# Minibinder variants against TsaE

The target is the tRNA threonylcarbamoyladenosine biosynthesis protein TsaE from Desulfurellales.

Target sequence: MIYNIKTLSQTKKIAQEFAQIIKNKNQAIIFLKGDLGSGKTTFVRFVLHYLGIKDFKGSPSFTIAHEYYTKEKKVIHMDLYRIQTKEELLNAGIFEYFDQVAIFFIEWPNLLEIKPDIVIEFNSTIKQRSIGIDWATN

Starting binder sequence: SAEEEYEERVEERAIVYGLLQIAARFHRAVLAAKGLLSPEQYRFLLDFHFDVKHRLDEIFERLLREILELEEEIEEERRRRQ

The two are predicted to dock like this:
């Protein structure tokens, strides 16, 4: 599905609908693709808000991952922007995270060779934005 | 006024978006120049980029929070006037 976005309010609504769908999942790997400033982190902020997580810590680019908990599930937000090689990816211990039962939001997943459950593509200019959500059935 | 502050924050966030696009171009240039740089020069430029990007991300997120707060204030004022 492709959503054309003009306002933050529209982004919030999409995030709310997305959160309702993932509330029924114990585990999902979600790839967030898009350029700097395209709305990836903003979308995660809103989704976590609608999952009941009020203490959003921003993008974890220095720490690789931020972990959040609801009563029923764990949410892991990753930002791999600083990872430049597959060697760095292995050395950062990223793959150990995937042994966990959690909802994963992964920004900059380019070097990951794992199969996502959901791919969200953010395309934007200053005045034109779209969010494409692909539910991978692979 | 809340409306004036809102417009200022939106404009400021648009400027930061433009700076993020410039940062993205810089990052690509550093990656493309890797073969022309010493490992020390390459790491220095990458670290510089990562620091700049981090600072811009912090500002971008702070401005988002301020915009959302102002939207609530403006909506409350509109309800009180009705």
């Amino acid at each position: 599905m492709i959503y054309n976005i003009k306002t933050l309010s529209q982004t919030k609504k999409i995030a709310q609908e997305f959160a309702q769908i993932i509330k029924n999942k114990n585990q999902a790997i979600i790839f967030l693709k898009g350029d700097l400033g395209s709305g990836k982190t903003t979308f995660v902020r809103f989704v976590l808000h609608y999952l009941g997580i009020k203490d959003f810590k921003g993008s974890p680019s220095f720490t690789i991952a931020h972990e959040y908990y609801t009563k029923e599930k764990k949410v892991i937000h990753m930002d791999l922007y600083r990872i430049q090689t597959k060697e760095e990816l292995l050395n950062a211990g990223i793959f150990e995270y995937f042994d966990q039962v959690a909802i994963f939001f992964i920004e900059w997943p380019n070097l990951l060779e794992i199969k996502p459950d959901i791919v969200i593509e953010f395309n934007s200019t200053i005045k034109q934005r779209s969010i494409g959500i692909d539910w991978a059935t692979n | 006024s809340a409306e004036e502050e809102y417009e200022e924050r939106v404009e400021e966030r648009a400027i930061v978006y433009g700076l993020l696009q410039i940062a993205a171009r810089f990052h690509r240039a550093v990656l493309a120049a890797k073969g022309l740089l010493s490992p020390e020069q390459y790491r220095f430029l990458l670290d510089f980029h990562f620091d700049v990007k981090h600072r811009l991300d912090e500002i971008f997120e702070r401005l988002l929070r301020e915009i959302l707060e102002l939207e609530e204030e403006i909506e409350e004022e509109r309800r009180r006037r009705q």

All structures and effects on binding described here are computed predictions, not measurements.

Trial 1. Binding to the target is examined for the A23F variant, and the prediction is a loss relative to the parent sequence, here the starting design. Ala23, in the binder's first helix, only grazes the target's Leu36. The variant cannot be placed on the target with confidence, so it is only an inference that the ring lacks room.

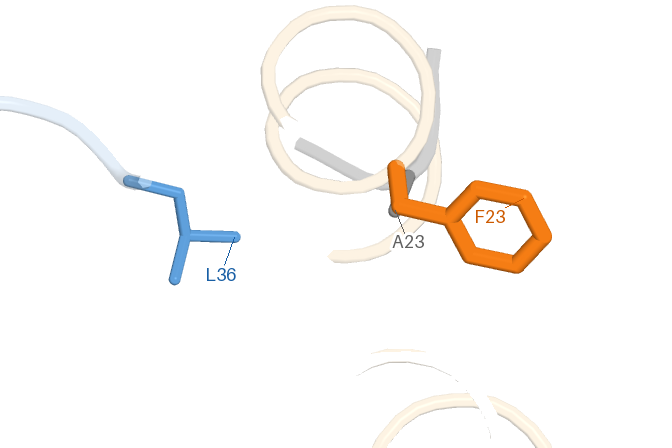
A23F beside target Leu36, with the old side chain in gray, the new one in orange and the target in blue. Dashes in these pictures mark polar contacts in a single prediction; only those that persist from model to model count as bonds in the text.

Trial 2. The modelled grip of the L31H variant neither tightens nor loosens appreciably. Leucine and histidine at this first-helix position both just brush the target's Gln84, which suggests that the site contributes little. The parent sequence keeps Leu31.

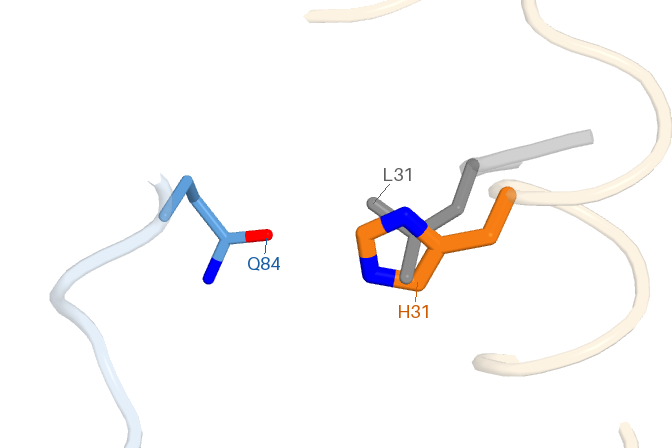
L31H beside target Gln84.

Trial 3. For variant L64E, predicted affinity is far higher than for the parent sequence. Leu64, in the binder's second helix, rests against the target's Leu8 and Thr42. Glutamate keeps the Leu8 contact, hydrogen-bonds to Thr42 and forms a salt bridge with target Arg129. A carboxylate seems to satisfy polar neighbours that leucine cannot, outweighing the loss of the bridge between binder Glu61 and target Arg45. L64E is carried forward.

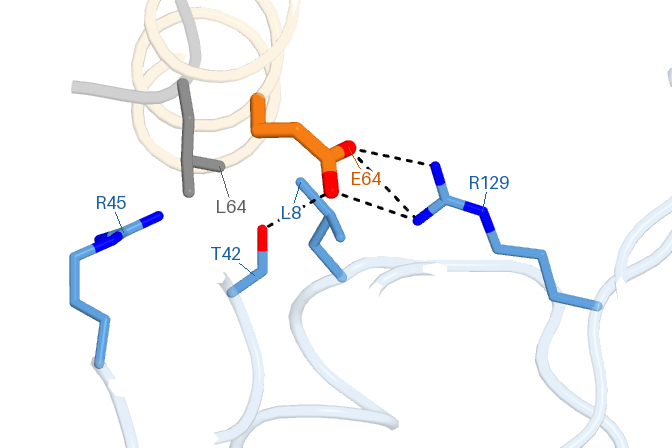
L64E with target Leu8, Thr42, Arg45 and Arg129.

Trial 4. If the binder is given I67W, it is expected to bind much worse. Both side chains lie against the target's Leu8 from the second helix, but the variant loses hydrogen bonds from binder His27 to target Gln84 and from binder Glu61 to target Thr42. Binder Arg13 gains one to the backbone of target Ile126, so the bulky indole may be shifting how the helices sit. Ile67 stays.

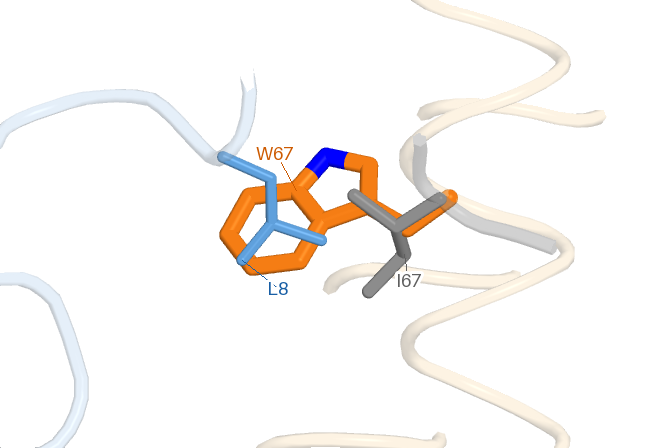
I67W beside target Leu8.

Trial 5. Once L20P, L46Y and R65D are in the sequence, predicted affinity is far lower. In the parent sequence, Leu20 meets target Leu36, Leu46 skims target Gln84 and Arg65 lies along target Arg45. The variant has no reliable placement from which to read new contacts. Proline may disrupt the first helix, but the three changes cannot be separated, and none is kept.

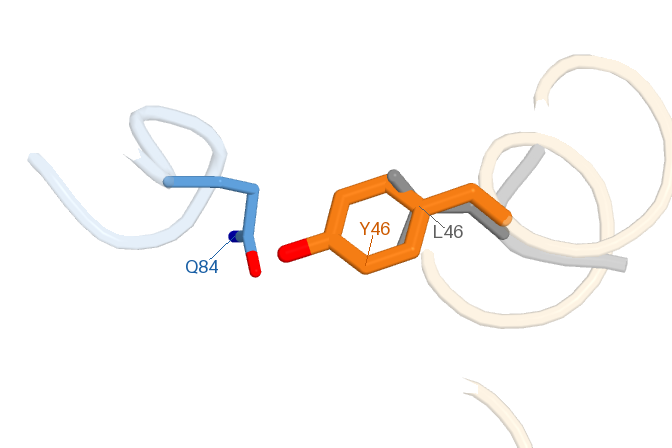
L46Y near target Gln84, with the variant laid onto the earlier design's pose.

Trial 6. Binding is examined for R13H, R65L and L68V together, and the computed result is a gain. Binder Arg13 sits close to the like-charged target Arg129, whereas His13 makes only light contact there. Leu65 keeps the old arginine's contact with target Arg45 and adds Phe46. Val68 holds on to the target's Leu8 and Phe46 while trading Lys12 for Ser9, and binder Glu61 regains its salt bridge to Arg45. Less positive charge facing the target's arginines plausibly helps, though no single change can be credited. All three join the parent sequence.

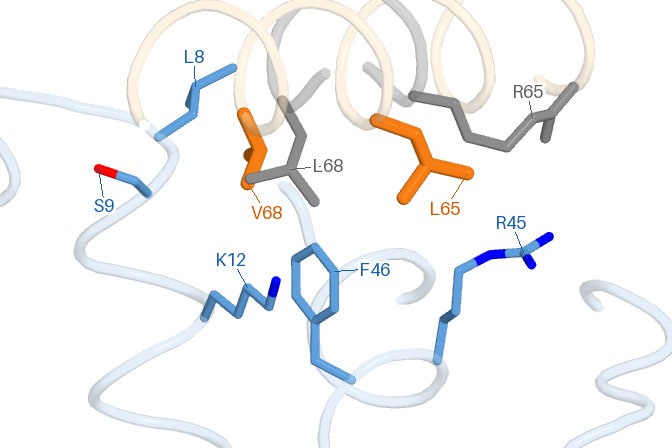
L68V and R65L with target Leu8, Ser9, Lys12, Arg45 and Phe46.

Trial 7. The predicted grip of the F50D variant is about that of the parent sequence. Phe50, in the binder's second helix, leans on the target's Tyr81 and Arg82. Aspartate gives up Tyr81 and forms a salt bridge with Arg82, which also ends up near the like charge of binder Arg43. The gains and costs appear to cancel, and Phe50 is retained.

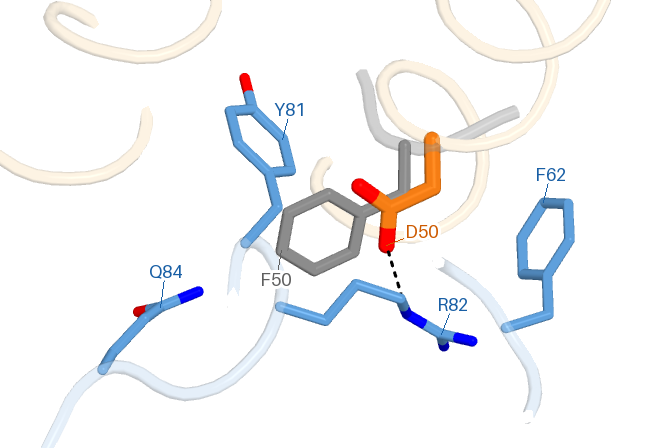
F50D with target Phe62, Tyr81, Arg82 and Gln84.

Trial 8. For the variant with H54R, E61L and L65D, computed affinity is lower. Binder His54 touches target Phe62, while Arg54 finds no steady partner. Leu61 exchanges the salt bridge to target Arg45 for packing against Thr41, Thr42 and Phe56, and Asp65 takes over that bridge but lets go of target Phe46. Relocating the bridge may not make up for the lost aromatic contacts. The changes are dropped.

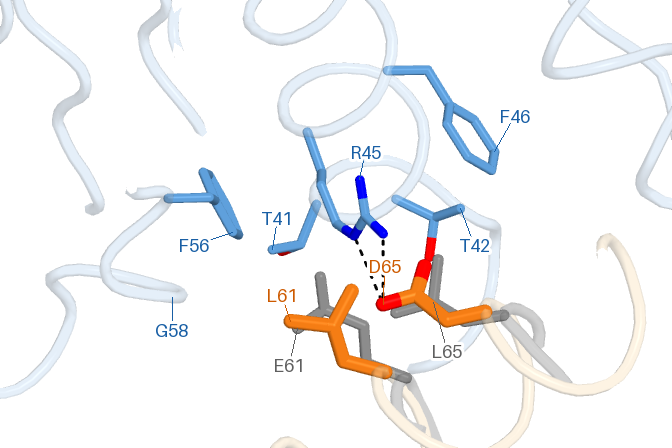
E61L and L65D with target Thr41, Thr42, Arg45, Phe46, Phe56 and Gly58.

Trial 9. Given K53Y, the binder is expected to bind the target worse. Lysine and tyrosine at this second-helix position both sit against the target's Leu36 and Tyr81, so the contacts do not explain the loss. A rigid ring may simply fit less comfortably here. Lys53 stays.

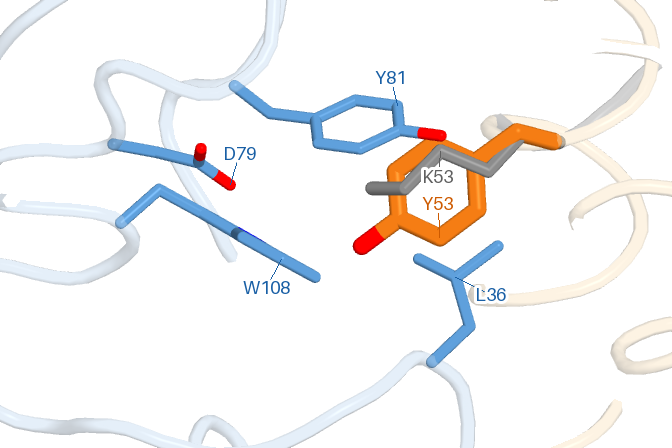
K53Y with target Leu36, Asp79, Tyr81 and Trp108.

Trial 10. With Y17L, L65E and E71S in the sequence, modelled affinity is much lower. Binder Tyr17 spans the target's Gly37, Thr125 and Ile126, but leucine reaches only Gly37. Glu65 pairs with target Arg45 and gives up Phe46. Binder Glu71 lies across target Thr7, Leu8 and Ser9, hydrogen-bonding to the backbone at the start of that helix, while the short serine keeps only a bond to the Ser9 side chain. The loss probably reflects this general thinning of the interface, and the parent sequence stands.

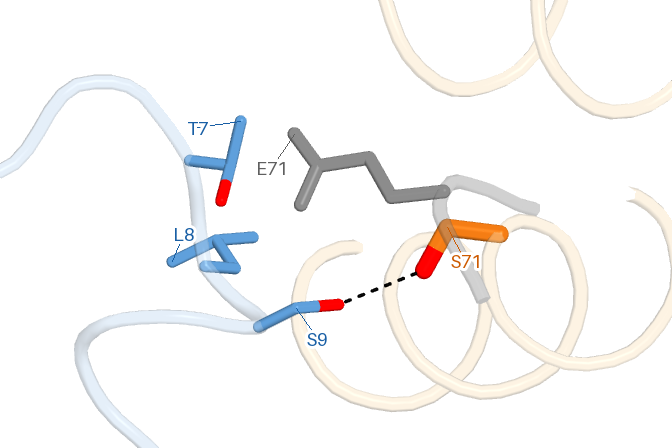
E71S with target Thr7, Leu8 and Ser9.

Trial 11. Binding is examined for the K53R, E61L and E64Q variant, and the prediction is a loss. Arg53 keeps lysine's contacts and adds a salt bridge to target Asp79. Leu61 again swaps the bridge with target Arg45 for packing, and Gln64 still hydrogen-bonds to target Thr42 but has no charge to pair with Arg129. Removing the two acids seems to cost more than the new bridge returns. Nothing is carried forward.

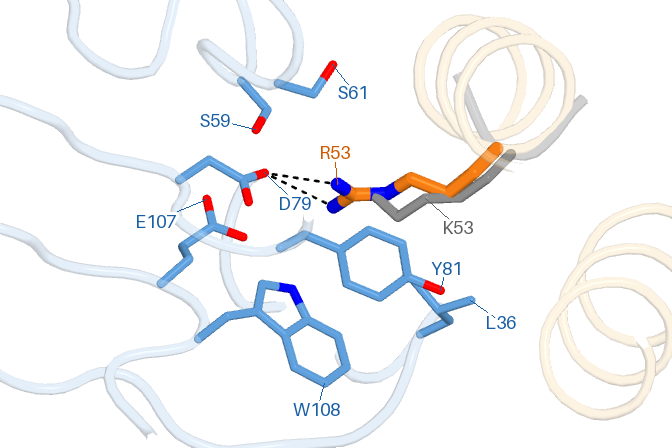
K53R with target Leu36, Ser59, Ser61, Asp79, Tyr81, Glu107 and Trp108.

Trial 12. The modelled grip of the H49Y variant loosens sharply. His49, in the binder's second helix, both presses against the target's Tyr81 and hydrogen-bonds to it, and tyrosine does the same. The contacts leave so large a loss unexplained, although the longer side chain may make that bond with poorer geometry. His49 is retained.

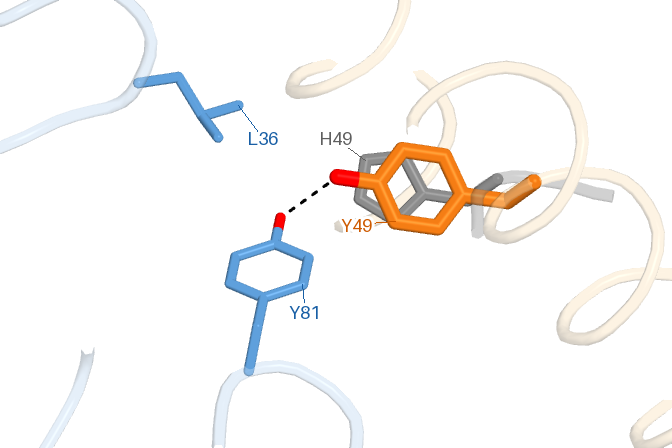
H49Y with target Leu36 and Tyr81.

Trial 13. For the variant with Y6R, Y17R and H54D, predicted affinity is similar to that of the parent sequence. Binder position 6 goes from no steady contact to a glancing one with target Thr7. Arg17 stays on target Gly37 and replaces tyrosine's other packing with hydrogen bonds to Ser124 and the backbone of Thr125. Asp54 leaves target Phe62 for a hydrogen bond to Ser61 and a salt bridge with Arg82. Polar contacts apparently compensate for the lost packing, but the changes are not adopted.

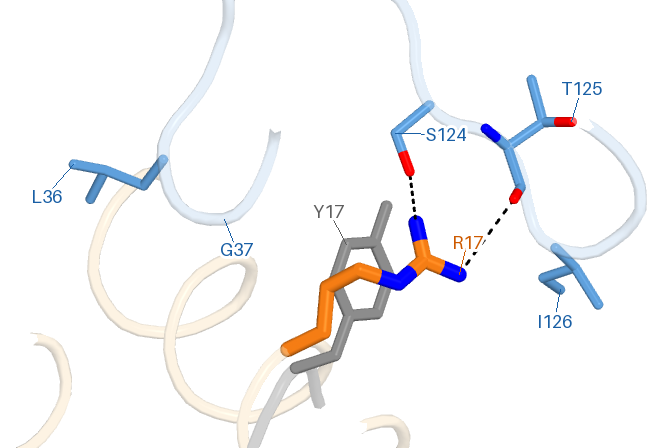
Y17R with target Leu36, Gly37, Ser124, Thr125 and Ile126.

Trial 14. If the binder is given H27V, K53S and F60L, it is expected to bind about as well as before. Val27 loses histidine's hydrogen bond to target Tyr81, Ser53 keeps target Leu36 but not Tyr81, and Leu60 covers target Gly37 as phenylalanine does. Elsewhere, binder His13 gains a hydrogen bond to target Arg129 and binder Asp51 a salt bridge with target Arg82, which may offset the losses. The parent sequence is unchanged.

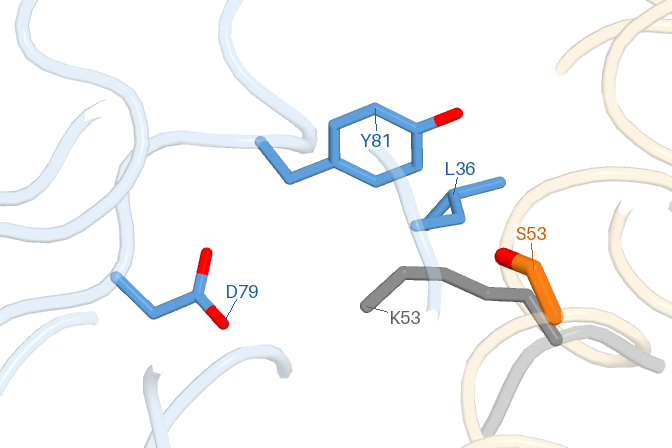
K53S with target Leu36, Asp79 and Tyr81.

Trial 15. Once F50H is in the sequence, computed affinity is essentially unchanged. Histidine lies against the target's Tyr81 and Arg82 just as phenylalanine does. Together with F50D, this suggests that the position accepts quite different chemistries. Phe50 stays.

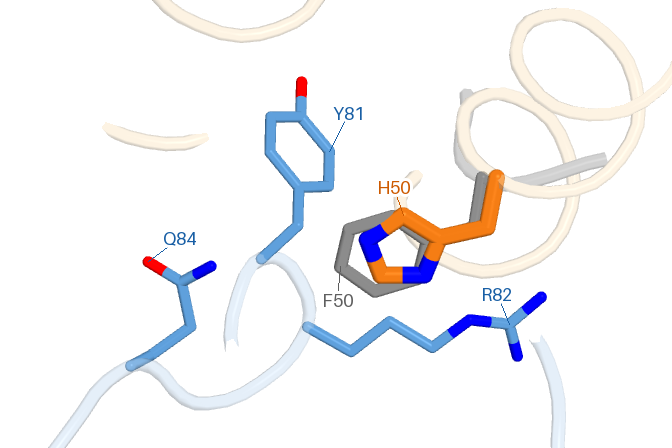
F50H with target Tyr81, Arg82 and Gln84.

Trial 16. Binding is examined for L20P, F60L and E64L together, and the modelled result is a large loss. Pro20 still meets target Leu36 and Leu60 still meets target Gly37, but Leu64 keeps only target Leu8, forfeiting Thr42 and Arg129. In the binder's first helix, Gln21 and His27 lose their hydrogen bonds to the target's Leu36 backbone and Tyr81, respectively. Undoing L64E is a likely cause, and distortion by proline may add to it. The changes are discarded.

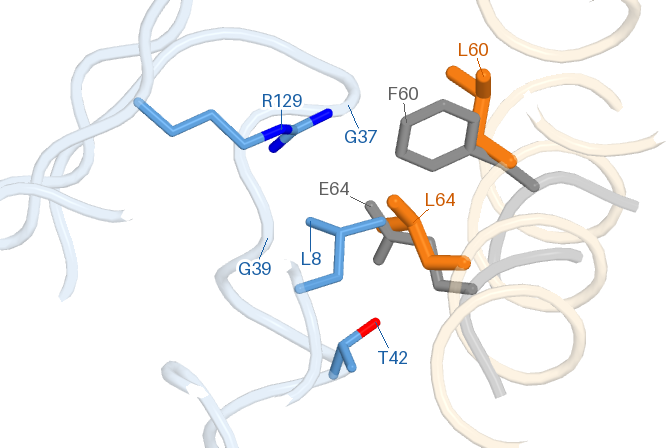
E64L and F60L with target Leu8, Gly37, Gly39, Thr42 and Arg129.

Trial 17. The predicted grip of the variant with Y17M, E61S and L65D loosens greatly. Met17 only skirts the target loops that tyrosine covers. Ser61 cannot keep the salt bridge with target Arg45, which passes to Asp65 at the expense of the contact with target Phe46. Binder Glu64, though unchanged, also loses its bridge to target Arg129. Any of these losses could contribute, and the parent sequence stands.

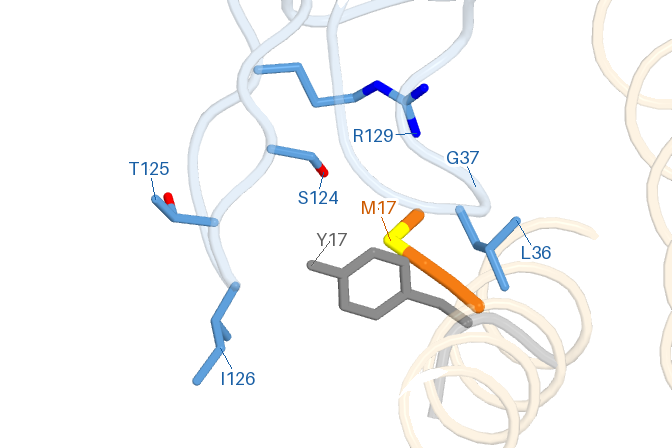
Y17M with target Leu36, Gly37, Ser124, Thr125, Ile126 and Arg129.

Trial 18. For the variant with Y42Q, K53M and F60Y, computed affinity is lower. Gln42 loses tyrosine's faint contact with target Gln84, and Met53 keeps lysine's contacts with target Leu36 and Tyr81. Tyr60 adds hydrogen bonds to the target's Gly37 backbone and Arg129, while binder His49 stops packing against Tyr81. That last loss may matter, but the contacts give no clear explanation. None of the changes is kept.

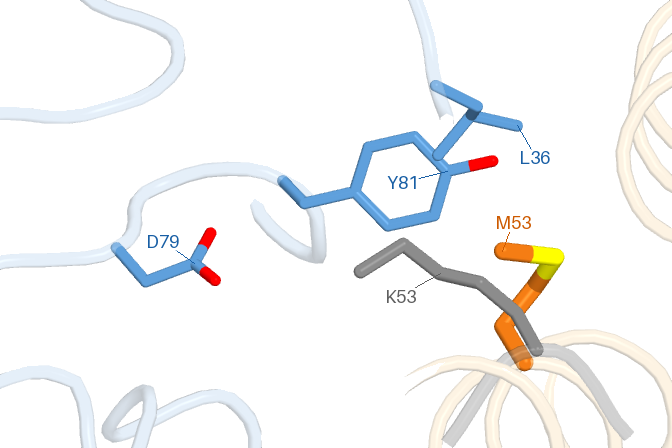
K53M with target Leu36, Asp79 and Tyr81.

Trial 19. Given L20Y, F50D and K53N, the binder is expected to bind far worse. Tyr20 extends leucine's contact with target Leu36 to Gly37, and neighbouring binder Gln21 loses its hydrogen bond to the Leu36 backbone. Asp50 leaves target Tyr81 for Phe62 and a salt bridge with Arg82, while Asn53 replaces lysine's packing with a hydrogen bond to Tyr81. Since F50D alone makes little difference, suspicion falls on the other two changes or on the combination. The changes are set aside.

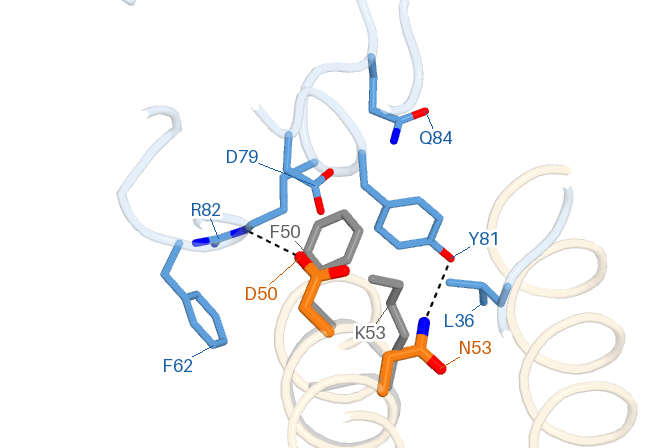
F50D and K53N with target Leu36, Phe62, Asp79, Tyr81, Arg82 and Gln84.

The best design of the series is the variant from trial 6. It carries R13H, L64E, R65L and L68V, and is predicted to bind far better than the starting design, with a confidently modelled interface.

Final binder sequence: SAEEEYEERVEEHAIVYGLLQIAARFHRAVLAAKGLLSPEQYRFLLDFHFDVKHRLDEIFERLELEIVELEEEIEEERRRRQ

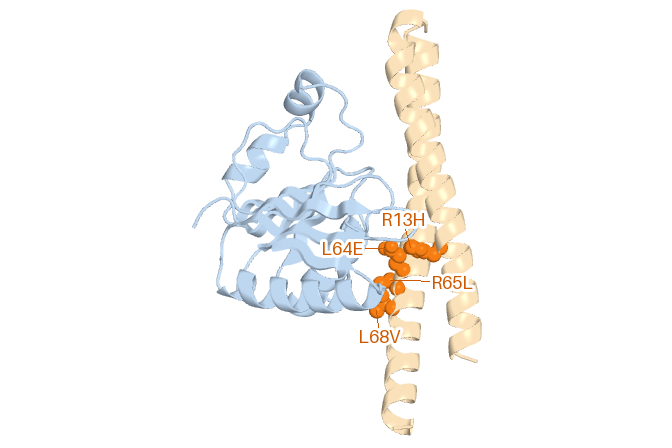
The whole final complex, with the target in pale blue, the binder in pale orange and the side chains that differ from the start as orange spheres.

Against this target, the predictions favor a second helix that offers acids to the target's basic residues and moderately sized nonpolar side chains to its Leu8 and Phe46. The clearest case is binder Glu64, which engages target Thr42 and Arg129 and gives a large predicted gain on its own. Around it, binder Glu61 pairs with target Arg45, Glu72 pairs with target Lys12, and Glu71 hydrogen-bonds to the backbone of target Leu8 and Ser9. The binder's Leu65, Ile67 and Val68 supply the packing. Replacing the arginines at binder positions 13 and 65 is also favored, though only as part of a joint change.

Along the target's loops, the predictions favor keeping binder His49 against target Tyr81, and binder Leu20, Gln21 and a small residue at 23 by target Leu36. Binder position 17 seems to suit a long side chain with a polar end, such as tyrosine or arginine, and nothing tried at 53 improves on lysine. Positions 31 and 50 tolerate the single changes tried, while 6, 27, 54 and 60 each vary in a combination with no net predicted cost.

The predictions disfavor the larger aromatic side chains of A23F, H49Y, K53Y and I67W, each tested alone. Proline or tyrosine at binder position 20, an acid at 65, and removal of the acid at 61 or 71 appear only in losing combinations, so they are best avoided, although their individual costs are unknown.